# A nanobody against the bacterial UPF0235 protein DMD54_11460

The starting design is a nanobody (VHH) that sits across a short loop between helices of its target, DMD54_11460.

Target sequence: MSHPLGPPHGPGGLTARLVLHVVPRAATTAVAGRHGDAIKIRIAAPPVDGAANDELVRFLAQRLGIPRSAIRITAGESARRKTVSIGGIATAAAIRLLEGV

Starting design: QLQLQESGPGLVKPSETLSLTCTVSGGSIIRIGVYWGWIRQPPGKGLEWIGHILSLGYTEYNPSLENRVTISVDTSKNQFSLKLSSVTAADTAVYYCARFLLDFVTDRISLSGYRGQGTLVTVSS

Co-folded model of the target and the binder:
Amino acid sequence: MSHPLGPPHGPGGLTARLVLHVVPRAATTAVAGRHGDAIKIRIAAPPVDGAANDELVRFLAQRLGIPRSAIRITAGESARRKTVSIGGIATAAAIRLLEGV
Amino acid sequence: QLQLQESGPGLVKPSETLSLTCTVSGGSIIRIGVYWGWIRQPPGKGLEWIGHILSLGYTEYNPSLENRVTISVDTSKNQFSLKLSSVTAADTAVYYCARFLLDFVTDRISLSGYRGQGTLVTVSS
């Protein structure tokens, strides 16, 4: 059995909020420690035409094992400092997986 | 090999909470992109998806049930659970726990062929 519709786009379960510091033009996409209160992520994409944002979402989805559609950049689309919302997960759980434990 | 087994009461009173546990053996419940969830089949009807959870806590629920459903994971026991509150006779069904997989190309989570044998839960006074 499959469900052709994903979860509703409105509120429902938990929503994680992550503050990230993105460094584009890297050789590989990876979590690279902290930058102040933000998790630092190097992005293997140029910072143009949403390429870095697309790579960020792809990376988070694969690292966390969640659909890309659950991930939204809610602030800082054009900035290195970004806020990302992830539906269906607690902030602490998302941080644990990103930081490697 | 990987096996899933439902456990819990077969009879639940109306307005109370249906509670089931699925024990996973032959493999770890903790796997990236692997989801654990519940489906049910009311008598004489088709299968209905209830919801699923990734071991880190990411959840998706059937919108028709989401106000009454909680799915949770106990990684230390390699188990996951279903709680369905405020039950009525319409919640009488065979309940199955099952494994779901995320397809990163399609962005969809679907059944993977592993499920328990099912357990009948009857809602009755």

All structures and binding effects here are computed predictions, not measurements. Numbering is sequential along each chain and follows no antibody scheme. Residues belong to the binder unless identified as the target's.

The target's loop runs from Gly65 to Pro67. In CDR1, Tyr35 hydrogen-bonds to the backbone of target Gly65. In CDR2, Leu56 lies against target Ile89 and Leu97, while Tyr58 spans the loop and target Gly88. CDR3 covers target Ala61, Gln62 and Gly65 with Phe104, and target Pro67 with Leu102, Asp107 and Ile109.

## CDR3 and the helices beside the loop

The thing to know about phenylalanine 104 to isoleucine with serine 110 to leucine is that the pair greatly weakens the predicted interaction. Phe104 lay over the end of a target helix, and Ser110 touched target Ser2. The variant cannot be placed reliably, so losing the broad aromatic ring is only a plausible cause.

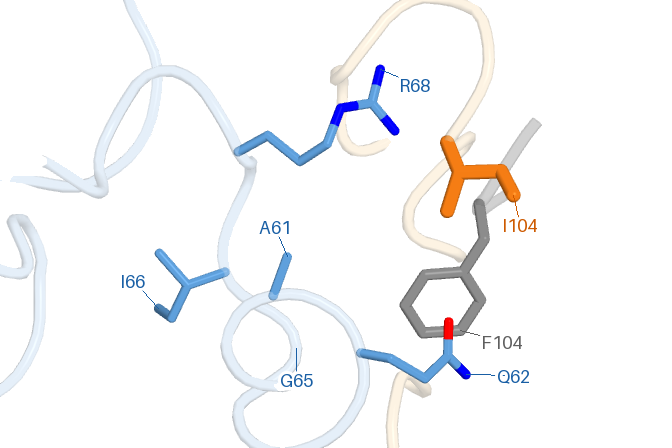
Phenylalanine 104 to isoleucine, with the old side chain gray, the new one orange, and target residues including Ala61, Gln62 and Gly65 blue. Throughout, dashed lines are the polar contacts of just the one model drawn; the text counts only contacts that most of the models share.

Introduce valine 105 to glutamate and what you get is no real shift in predicted binding. Either side chain only grazes target Arg68, so the opposite charges apparently form no useful pair. Leu56 also loses target Ile89. The starting design remains the current lead.

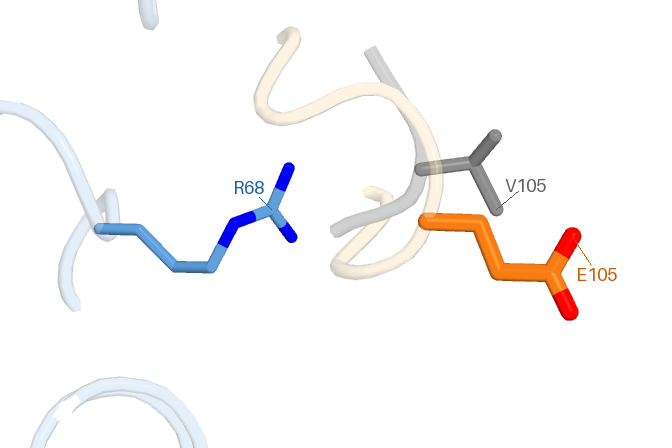
Valine 105 to glutamate beside target Arg68.

## Along the backbone of the target loop

What happens to predicted binding with leucine 54 to tyrosine is that it goes up sharply. Leucine only brushed target Leu64, Gly65 and Ile66. Tyrosine nestles against them and hydrogen-bonds to the Leu64 backbone, probably thanks to its longer reach and hydroxyl. The binder shifts, bringing Ile32 onto target Leu97 and Leu102 onto target Gly65, though Leu56 leaves target Ile89. This variant becomes the current lead.

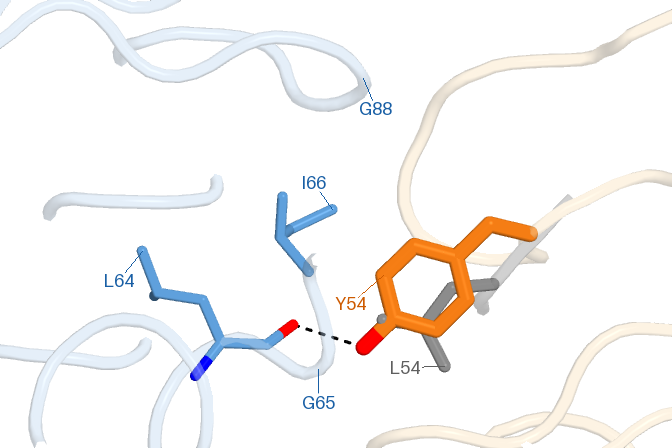
Leucine 54 to tyrosine near target Leu64, Gly65 and Ile66.

The thing to know about tyrosine 35 to arginine is that it severely weakens the modelled interaction. Tyr35 bonded to the backbone of target Gly65, and with arginine no dependable pose emerges. Arginine can donate hydrogen bonds too, but its charge and flexibility may suit this spot poorly.

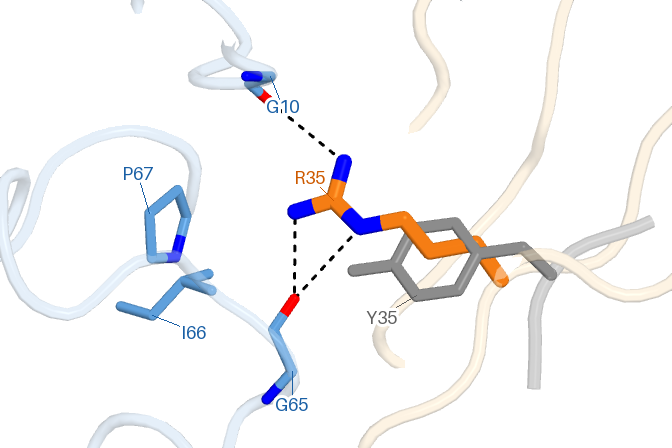
Tyrosine 35 to arginine near target Gly65, Ile66 and Pro67.

Introduce valine 105 to glutamate, now alongside Tyr54, and you get essentially unchanged predicted binding. Both residues hydrogen-bond to target Arg68 through their own backbone, which needs no particular side chain. Valine stays.

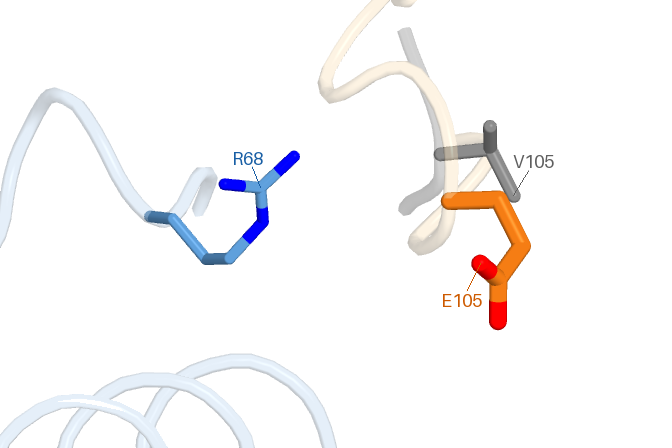
Valine 105 to glutamate with target Arg68.

With tyrosine 54 to histidine and phenylalanine 104 to methionine, computed binding goes far down. His54 lacks the bond to target Leu64 and scarcely reaches target Gly65. Met104 keeps target Ala61, Gln62 and Arg68 but also loses Gly65. Each covers less of the loop, so either could contribute.

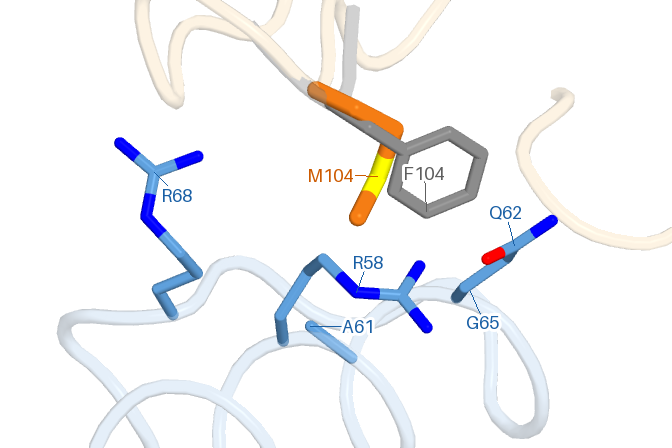
Phenylalanine 104 to methionine near target Ala61, Gln62, Gly65 and Arg68.

## The rim and its neighbours

The thing to know about combining tyrosine 35 to isoleucine, leucine 56 to phenylalanine and tyrosine 61 to phenylalanine is that the predicted interaction becomes far weaker. No trustworthy pose remains. Isoleucine cannot reproduce the hydroxyl's bond to target Gly65, and Phe56 might crowd target Leu97, while Tyr61 had no stable contact to lose. Their effects cannot be separated.

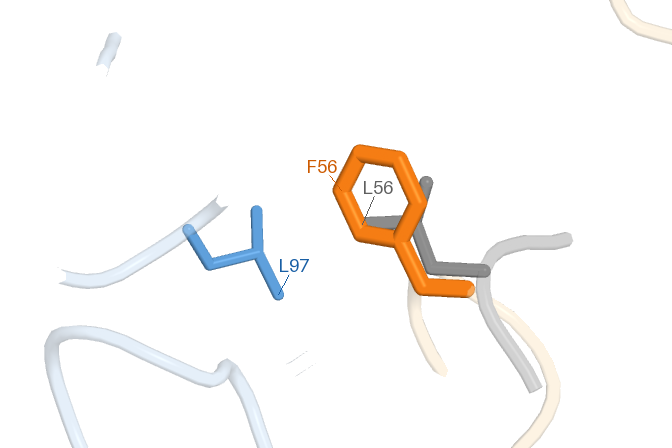
Leucine 56 to phenylalanine beside target Leu97.

Introduce isoleucine 32 to arginine, tyrosine 58 to glycine and glutamate 60 to arginine, and what you get is about the same predicted binding. Position 32 trades target Leu97 for a bond to the backbone of target Arg63, whose like charge may offset the gain. Position 60 trades target Pro7 for a bond to the backbone of target Gly10. Gly58 keeps the main-chain bond with target Gly88 despite losing the ring. None is carried forward.

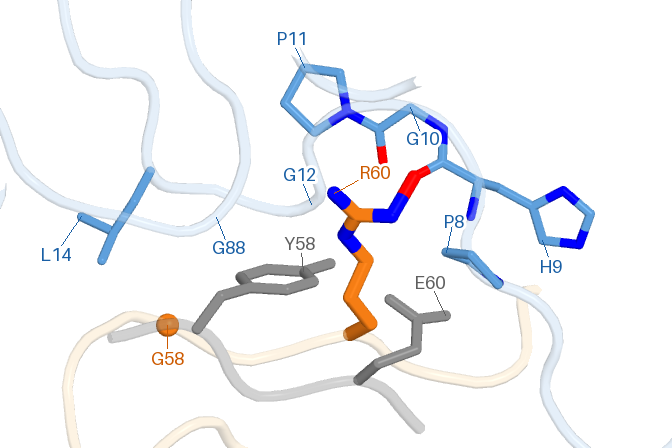
Glutamate 60 to arginine and tyrosine 58 to glycine near target His9, Gly10 and Gly88.

What happens to expected binding with glutamate 60 to leucine and aspartate 107 to tryptophan is that it falls steeply. Glu60 rested on target Pro7, and Asp107 hydrogen-bonded to target Arg68 and Ser69. The variant has no reliable pose, but bulky tryptophan seems an unlikely substitute for that small polar anchor.

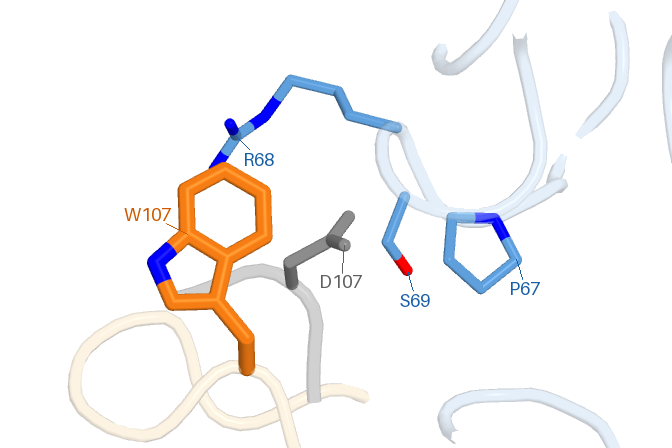
Aspartate 107 to tryptophan, laid onto the earlier pose, near target Pro67, Arg68 and Ser69.

The thing to know about glycine 33 to lysine is that it weakens the predicted interaction. Both residues merely skim target Gly65, but the binder moves, separating Ile32 from target Leu97 and loosening Tyr54's packing against target Leu64. The cost appears to be indirect.

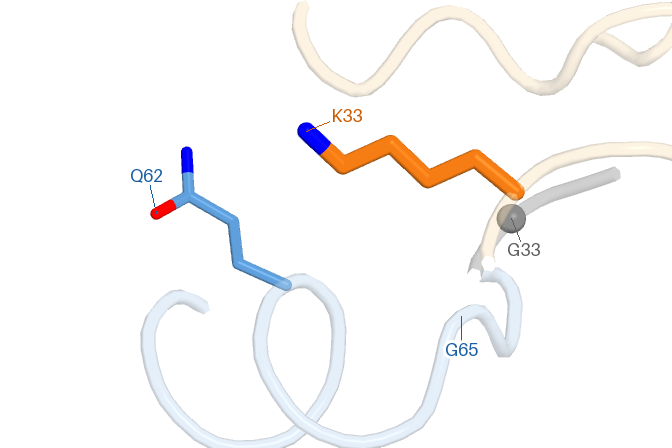
Glycine 33 to lysine near target Gln62 and Gly65.

Introduce serine 55 to phenylalanine, valine 105 to aspartate and glycine 113 to aspartate, and what you get is an improvement in predicted binding. Their own contacts do not explain it: positions 55 and 113 make none consistently, and position 105 loses its backbone bond to target Arg68. The benefit may come from a shifted pose, which sets Leu56 against target Ile89 and Ala93, and Tyr58 against target Ala70. All three mutations enter the current lead.

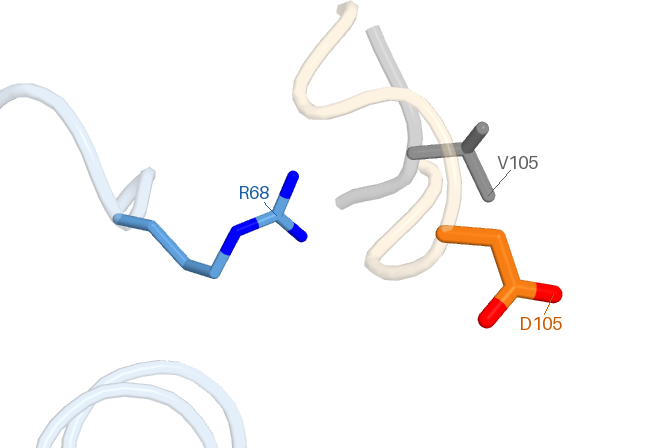
Valine 105 to aspartate beside target Arg68.

## Where the CDRs meet over the loop

What happens to modelled binding with tyrosine 35 to alanine is that it drops a long way. Alanine makes no lasting contact, so the bond to target Gly65 disappears. The binder resettles and picks up other packing, but Tyr54 loses its hold on target Leu64. This suggests that Tyr35 also helps position Tyr54.

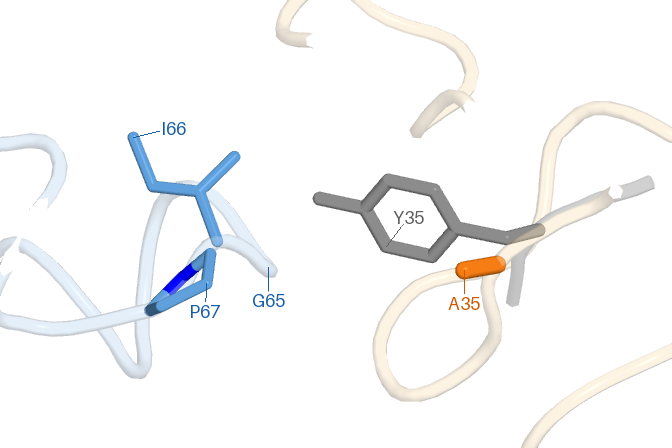
Tyrosine 35 to alanine near target Gly65, Ile66 and Pro67.

The thing to know about tyrosine 35 to leucine, aspartate 105 to tyrosine and isoleucine 109 to threonine is that together they greatly weaken the predicted interaction. No convincing pose results. Asp105 and Ile109 only brushed target Arg68 and Pro67, respectively, which makes losing Tyr35's hydrogen bond the likeliest cause, though an unproven one.

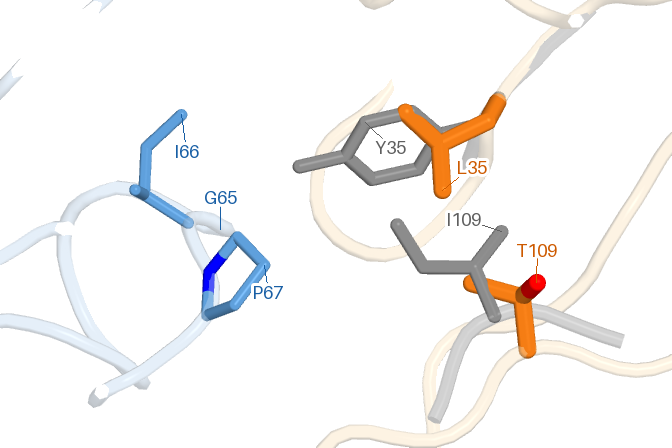
Tyrosine 35 to leucine and isoleucine 109 to threonine, laid onto the earlier pose, near target Gly65, Ile66 and Pro67.

Introduce phenylalanine 55 to tyrosine and aspartate 105 to glutamate, and you get better predicted binding. Tyr55 now just reaches target Leu97, while Glu105, like aspartate, grazes target Arg68. Slightly longer side chains may help, but such faint contacts explain little. Both mutations join the current lead.

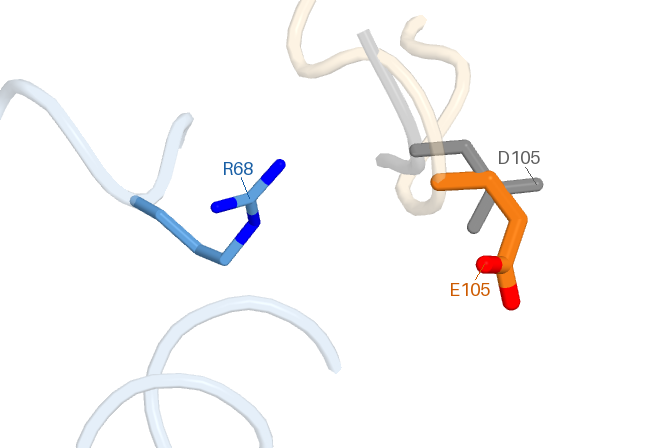
Aspartate 105 to glutamate beside target Arg68.

With tyrosine 54 to threonine, computed binding goes down sharply. Threonine is evidently too short to reach target Leu64, Gly65 and Ile66, and both packing and hydrogen bond vanish. The binder shifts, gaining contacts with target Leu5 and Pro7 while Tyr58 comes off target Ile66 and Pro67.

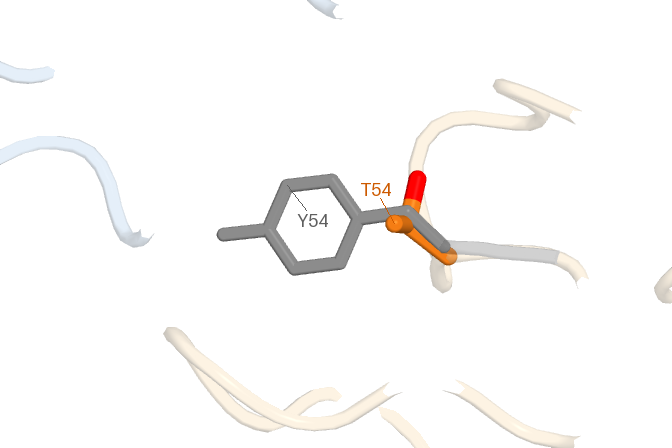
Tyrosine 54 to threonine, with the old binder laid onto the new pose.

The thing to know about aspartate 107 to lysine is that it drastically weakens the predicted interaction. Asp107 bonded to the backbone of target Arg68 and Ser69 and to that serine's side chain. These residues begin a helix, where exposed amide groups generally welcome a carboxylate. Lysine reverses the charge and its side chain cannot accept those bonds, which plausibly explains why no reliable pose is found.

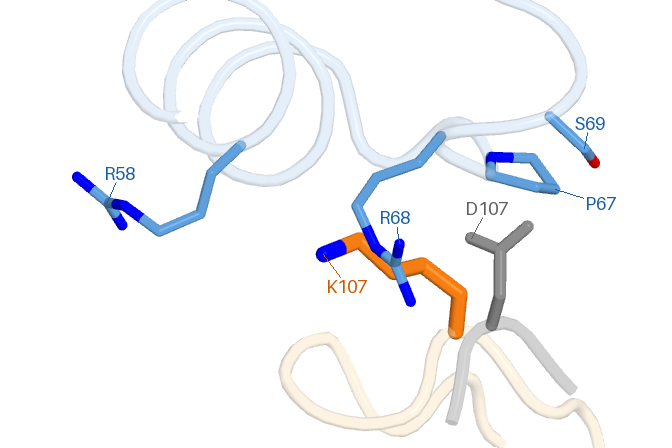
Aspartate 107 to lysine, laid onto the earlier pose, near target Pro67, Arg68 and Ser69.

Introduce tyrosine 54 to threonine, tyrosine 58 to leucine and aspartate 107 to glutamine, and what you get is a large decline in predicted binding. Both rings beside target Ile66 go, as does the charge facing target Ser69, and the placement becomes uncertain. Thr54 alone is very costly, so this says little about the other mutations.

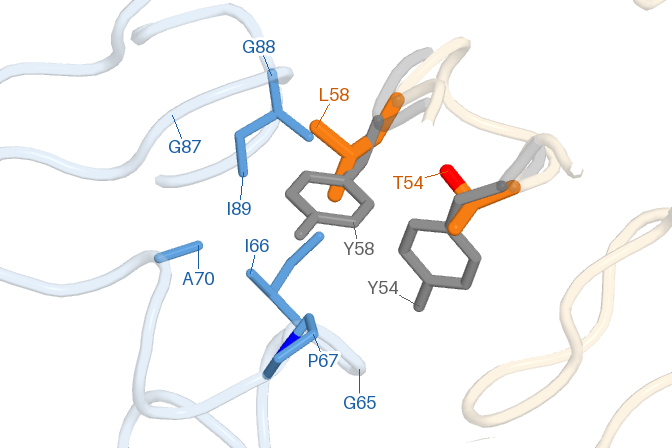
Tyrosine 58 to leucine and tyrosine 54 to threonine, laid onto the earlier pose, near target Ile66, Pro67, Ala70 and Gly88.

What happens to predicted binding with glycine 33 to leucine is that it falls heavily. Leu33 and Ile32 gain packing against target Gly65, but Leu102 loses it, Ile32 leaves target Leu97, and Leu56 leaves target Ala93. Added bulk here seems to disturb the surrounding fit.

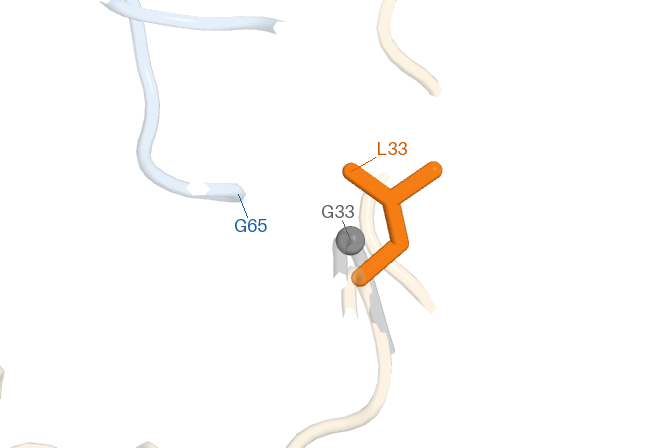
Glycine 33 to leucine beside target Gly65.

## The whole interface

The best design overall carries leucine 54 to tyrosine, serine 55 to tyrosine, valine 105 to glutamate and glycine 113 to aspartate. It is predicted to bind far better than the start, with a confidently modelled interface.

Final design: QLQLQESGPGLVKPSETLSLTCTVSGGSIIRIGVYWGWIRQPPGKGLEWIGHIYYLGYTEYNPSLENRVTISVDTSKNQFSLKLSSVTAADTAVYYCARFLLDFETDRISLSDYRGQGTLVTVSS

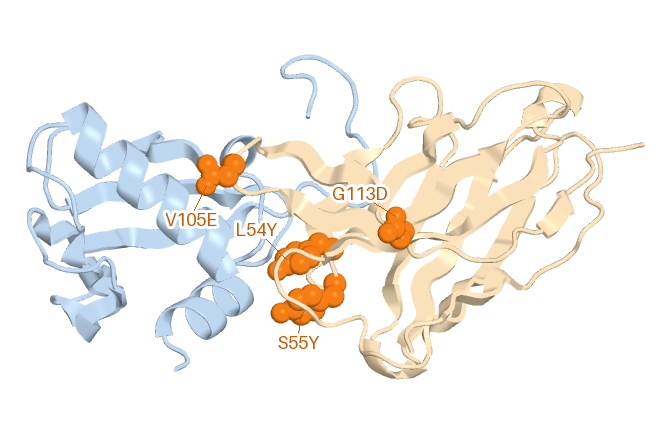
The final complex, with the target pale blue, the binder pale orange, and side chains that differ from the start as orange spheres.

The predictions favor a binder that covers the target's loop and hydrogen-bonds to its exposed backbone. That means tyrosines at 35 and 54, reaching target Gly65 and Leu64, and a small acidic residue, aspartate, at 107, facing target Arg68 and Ser69. Ile32, Leu56, Tyr58, Leu102 and Phe104 supply the surrounding hydrophobic packing, although one combined variant tolerates losing the ring at 58.

At the rim, the predictions favor an aromatic residue at 55 with acidic residues at 105 and 113, but support them only in combination. They argue against shortening either anchoring tyrosine, putting arginine at 35, placing a bulky or positive side chain at 107, or replacing Gly33 with a large residue.